Shaping a nanobody against mycothiol acetyltransferase

The surface this nanobody covers on mycothiol acetyltransferase, a bacterial enzyme, is a patchwork of helices, strands and loops. It mixes aromatic and aliphatic side chains with charges of both signs. All the structures and outcomes described here come from computation, and none has been measured in the lab.

The target sequence is: MDIRIKPMESDAEIRGKAYVHWKAWQETYPGLVDQAYLEELTLEKCTDIAFRWPDHILVAKDGEKVVGFVGYGPSWDETLPETGEIYAIYILEAYYGRRVGYALMSAAAQRLSRYEKIAVWVLEGNRRAIGFYRRYGFLPDGTRKQITLGTVNTEIRMILSEKPQSDFDDVREEN

The starting nanobody is: DVQLQASGGGSVQAGGSLRLSCVASQNVSDFYRMGWYRQVPGSQRERVALISYGIPSYAGSVEGRFTISRDNAKNSIYLQMNNLKPEDSAVYYCRAADSDDYWGQGTQVTVSS

Residues are numbered straight along each chain, without an antibody numbering scheme. The starting nanobody is the first working design, and it has no reliably predicted position on the target. Each candidate is made from the working design and compared with it.

Here's what M34→V + S99→D does to this binder: it lowers predicted affinity. The pair puts a shorter, branched side chain in CDR1 and a negative charge in CDR3. The nanobody has no dependable placement before or after, so there are no contacts to explain the drop, and the starting design stays.

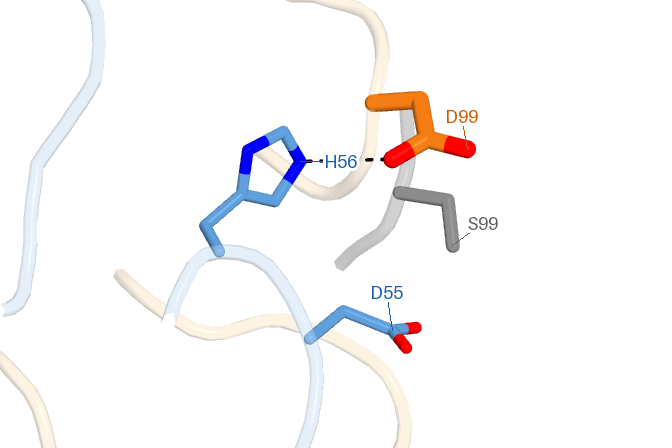
The binder's S99→D near target D55 and H56, with the old side chain in gray, the new one in orange and target residues in blue. In every panel, a dashed line is a polar contact in that particular model; a bond that most other predictions lack is treated as absent in the text.

With Y32→N + P56→R in place, predicted binding falls. CDR1 trades an aromatic ring for a small amide, and CDR2 trades a rigid proline for a long, flexible cation. The placement remains uncertain and neither change can be singled out. Both are dropped.

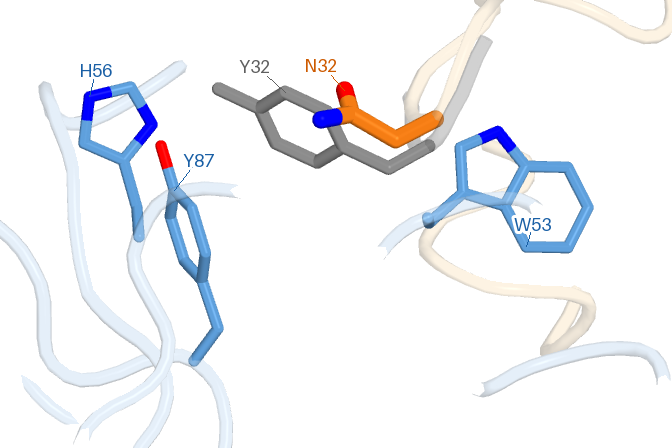
The binder's Y32→N with target W53, H56 and Y87.

Against the target, the F31→H + Y58→L form is predicted to perform worse than the working design. Position 31 in CDR1 becomes more polar, and position 58 in CDR2 loses its ring and hydroxyl. With no trustworthy interface to inspect, the cause stays open and the working design is unchanged.

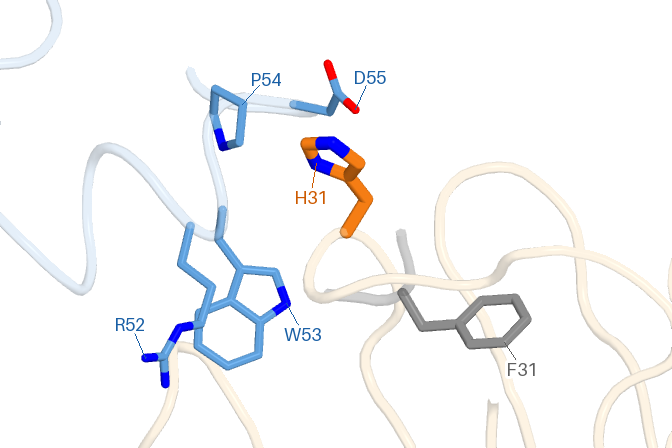
The binder's F31→H near target R52, W53, P54 and D55, with the old binder laid onto the new pose.

Modelled binding to the target under L50→M is improved. Where the leucine version had no clear placement, the nanobody now settles with this CDR2 methionine against the target's W76. A flexible, nonpolar side chain can mold itself to a tryptophan ring, which may help here. M50 joins the working design.

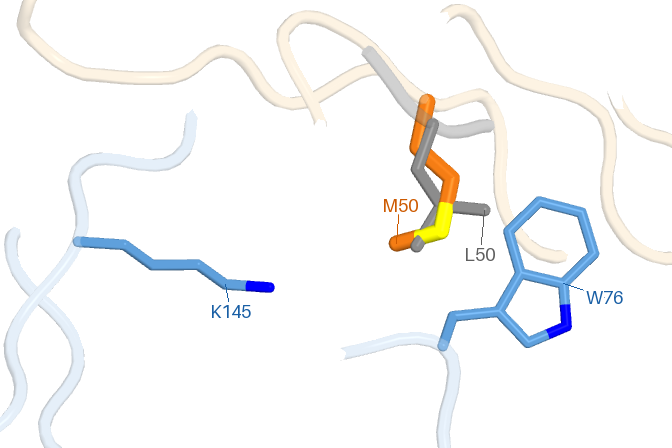
The binder's L50→M with target W76 and K145.

Basically, Y32→W pushes predicted binding sharply upward. The CDR1 tyrosine lies against the target's W53 and Y87 and hydrogen bonds to Y87. Tryptophan gives up that bond but keeps both neighbors, so its broader ring probably suits this aromatic patch better than a hydroxyl does.

CDR2 also gains contacts: the binder's Y53 meets target I49, P56 rests on target T148, and Y58 forms a backbone-to-backbone hydrogen bond with target Q146. The binder's framework R47 loses a backbone hydrogen bond with target E78. Some of the benefit may therefore come from how the whole nanobody sits. W32 is carried forward.

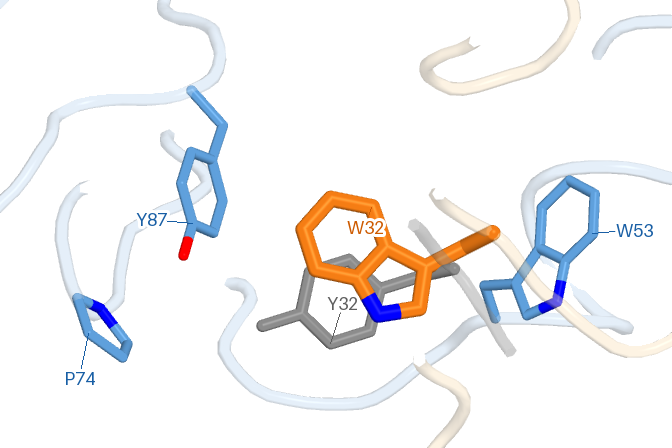
The binder's Y32→W with target W53, P74 and Y87.

Here's what P56→I does to this binder: it greatly lowers predicted affinity. The CDR2 proline both leans on the target's T148 and hydrogen bonds to it, backbone to backbone. Isoleucine keeps the bond and loses the packing. Proline also restricts its own backbone, so it may hold the loop in a shape that fits this target strand. The proline stays.

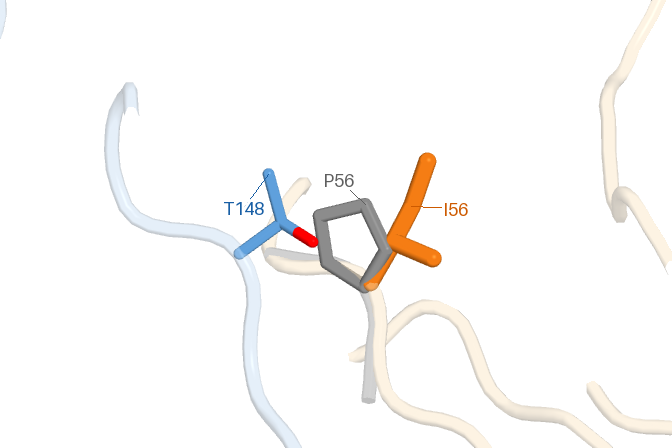
The binder's P56→I beside target T148.

With R33→M + Y58→D in place, modelled binding falls steeply. R33 in CDR1 lies against the target's W76 and Y87 and forms a salt bridge with E85, while Y58 in CDR2 bonds to the backbone of target Q146. After the change, the nanobody can no longer be placed reliably. Methionine can offer arginine's nonpolar reach but not its charge, which is a plausible cause, though the aspartate may contribute too. Neither is kept.

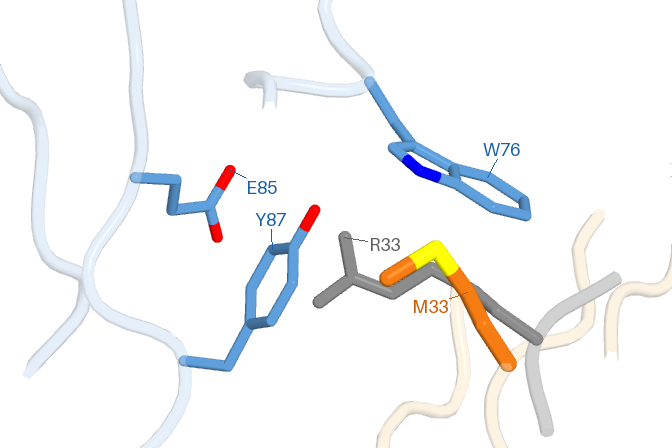
The binder's R33→M with target W76, E85 and Y87.

Against the target, the I55→R form is predicted to perform far worse than the working design. This CDR2 isoleucine nestles against the target's I147 and L149, and with arginine the binding position becomes uncertain. Burying a long, charged side chain among nonpolar ones is costly, which probably explains the result. I55 remains.

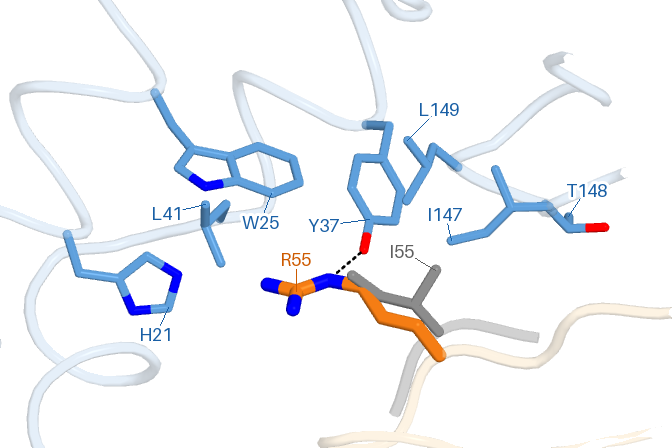
The binder's I55→R among target residues including W25, Y37, I147 and L149.

Predicted binding to the target under G54→E + D98→R is improved. The CDR2 glycine has no lasting contact, whereas glutamate forms a salt bridge with the target's R52 and lies along W53. Position 98 in CDR3 makes no consistent contact as either aspartate or arginine. Elsewhere, the binder's Y53 leaves target I49, and its framework R70 comes near the like charge of target R52.

The new salt bridge is the most visible explanation, but the two substitutions are not tested apart, so it cannot take sole credit. Both enter the working design.

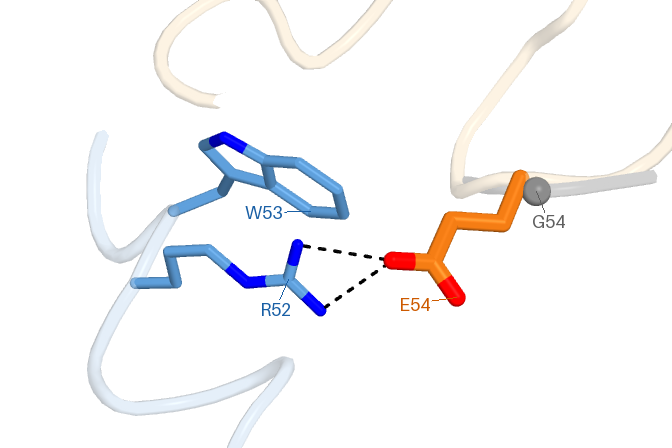
The binder's G54→E with target R52 and W53.

Basically, M34→I + A96→V pushes predicted binding a long way downward. These CDR1 and CDR3 positions only graze the target's W76, before and after. The binder's R70 moves away from target R52, which should if anything ease repulsion, so the contacts do not explain the loss. The branched side chains might disturb the nanobody's own packing. The pair is discarded.

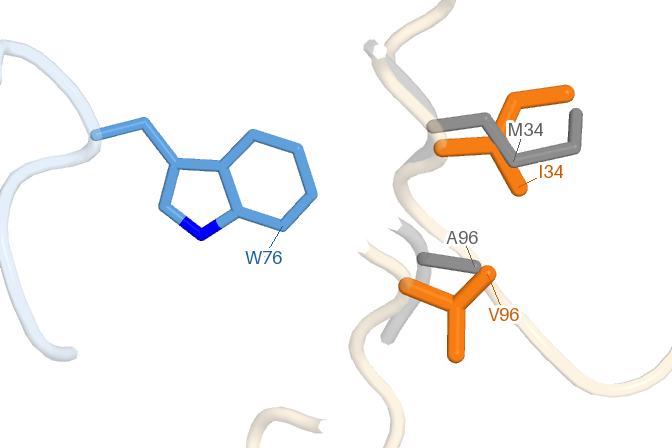
The binder's M34→I + A96→V near target W76.

Here's what M50→L + Y58→T does to this binder: it raises predicted affinity. Both positions are in CDR2. The restored leucine rests on the target's W76 as methionine did, and threonine keeps the backbone bond with target Q146. Nearby, the binder's framework G64 gains a backbone hydrogen bond to Q146, while its E63 loses contact with that residue and P56 no longer leans on target T148.

Threonine is small and comfortable in strands, so it may let this edge of the nanobody settle differently, though its effect is not isolated. Methionine's earlier advantage came in a different background and need not hold here. L50 and T58 are both carried forward.

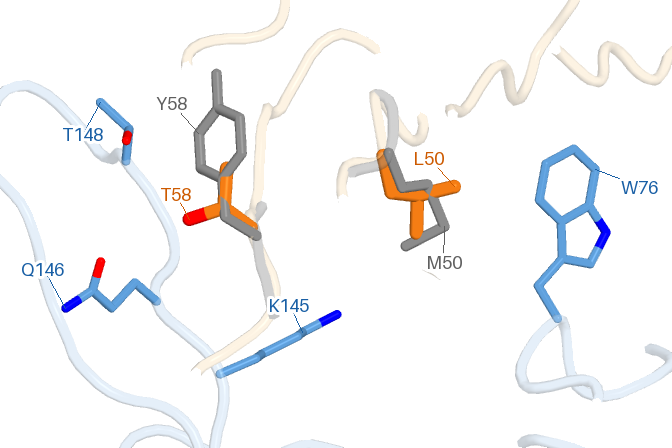
The binder's M50→L + Y58→T with target W76, K145, Q146 and T148.

With D30→F + R33→I in place, predicted binding falls heavily. In CDR1, D30 makes a backbone hydrogen bond with the target's W53, and R33 spans target W76, Y87 and E85. With both made nonpolar, the nanobody loses its well-defined placement. As with methionine at 33, the salt bridge to E85 is no longer possible, although again a second change clouds the cause. The working design stands.

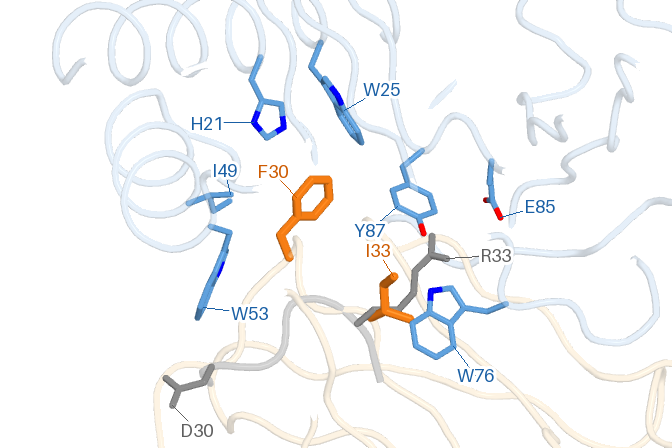
The binder's D30→F + R33→I with target residues including W53, W76, E85 and Y87.

Against the target, the G35→F form is predicted to perform much worse than the working design. Glycine at the end of CDR1 only brushes the target's W76, and phenylalanine makes full contact with it. But the binder's R33 loses its packing against W76, W32 loses target Y87, and D30 loses its bond with target W53.

Other contacts appear: the binder's S29 with target R52, W32 with target I49, and R47 with the backbone of target S75. They evidently do not compensate. The ring seems to take up space that W76 and CDR1 need to fit together, and the glycine is retained.

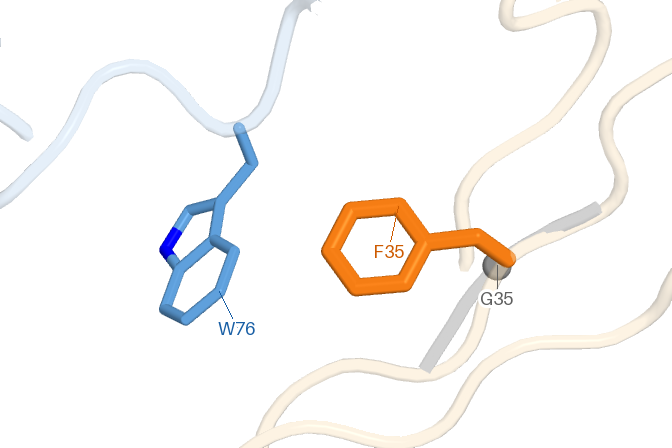
The binder's G35→F against target W76.

Modelled binding to the target under L50→T + P56→M is severely impaired. Within CDR2, threonine still touches the target's W76 and methionine keeps the backbone bond with target T148. The binder's E63 also regains contact with target Q146. These contacts say little about the loss. Threonine offers less nonpolar surface than leucine and methionine lacks proline's stiffness, so either could be responsible. Both are set aside.

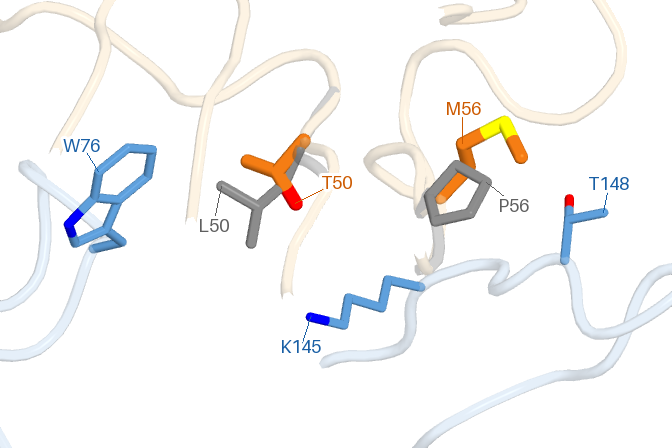
The binder's L50→T + P56→M with target W76, K145 and T148.

Basically, F31→V + I55→M pushes expected binding far downward. F31 in CDR1 only skims the target's W53, while I55 in CDR2 now sits against target W25 as well as I147 and L149. The candidate has no dependable placement. Methionine is nonpolar, so if position 55 is responsible, the site may need isoleucine's compact shape as well as its lack of charge. The loss of the ring at 31 could also matter. Neither change is adopted.

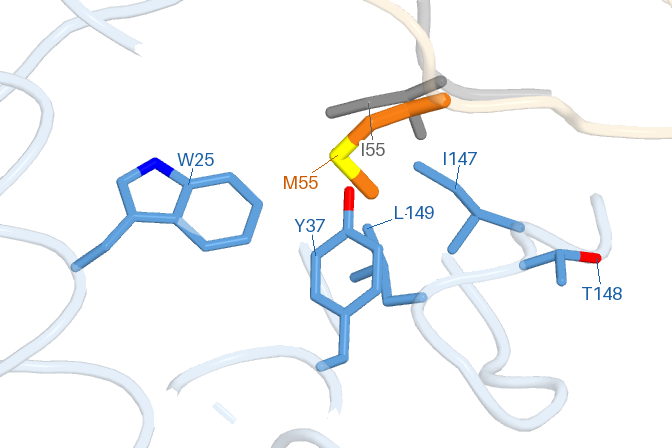
The binder's I55→M among target W25, Y37, I147, T148 and L149, with the variant laid onto the earlier design's pose.

Here's what F31→L + P56→I does to this binder: it lowers predicted affinity by a wide margin. The CDR1 leucine skims the target's W53 as phenylalanine did, and the CDR2 isoleucine keeps the backbone bond with target T148. Elsewhere, the binder's E54 loses its salt bridge with target R52 and moves away from the like charge of D48. Its G64 loses the bond to target Q146, which E63 touches instead.

Proline's packing against T148 is already absent from the working design, so losing it cannot be the cause. A change in loop shape would fit all the replacements at 56, though the leucine may share the blame here. The candidate is dropped.

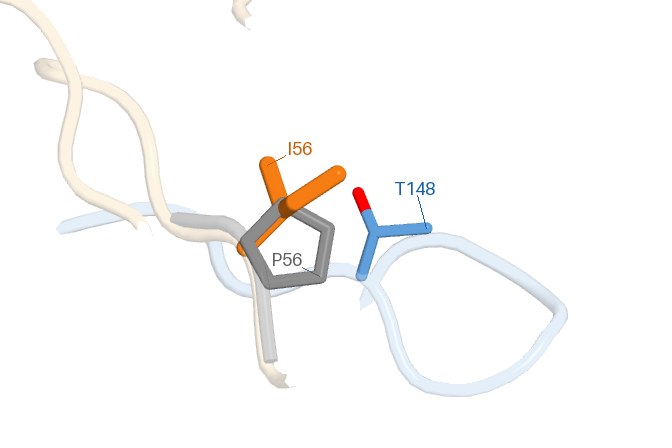
The binder's P56→I beside target T148.

The best design overall is therefore the starting nanobody with Y32→W + G54→E + Y58→T + D98→R, and with position 50 back at leucine. It is predicted to bind far better than the start, through a confidently modelled interface.

Its sequence is: DVQLQASGGGSVQAGGSLRLSCVASQNVSDFWRMGWYRQVPGSQRERVALISYEIPSTAGSVEGRFTISRDNAKNSIYLQMNNLKPEDSAVYYCRAARSDDYWGQGTQVTVSS

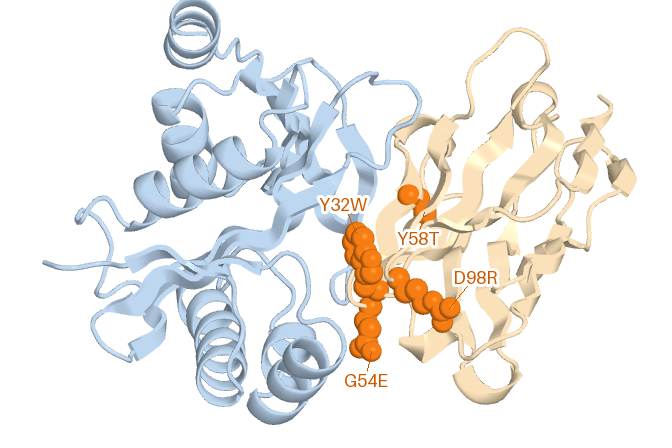
The whole final complex, with the target in pale blue, the binder in pale orange and the side chains that differ from the start as orange spheres.

For this target, the predictions favor a binder that surrounds the tryptophans W53 and W76. The clearest gain comes from a large aromatic at binder position 32, against target W53 and Y87, with the binder's D30, Y53 and E54 also contacting W53. Target W76 is met by the binder's R33, Y37, L50, R95 and A97. Leucine or methionine can serve at 50, while glycine at 35 appears to leave necessary room.

The favored design pairs its charges with the target's: binder R33 with E85, R95 with E78, and E54 with R52. The framework adds contacts, with the binder's Y37 and W103 against target E78 and its Q44 against T79. Some like-charge neighbors are tolerated, including binder R47 near target K145. Along the target's Q146 to L149 stretch, the predictions favor isoleucine at binder position 55 and proline at 56, with backbone hydrogen bonds from 56 and 58 and a side chain as small as threonine sufficing at 58.

The predictions argue against a charge at 55, a bulky ring at 35 and replacing the proline at 56. Less certainly, because those changes come only in pairs, they also disfavor giving up R33 or F31 and placing branched side chains at 34 and 96.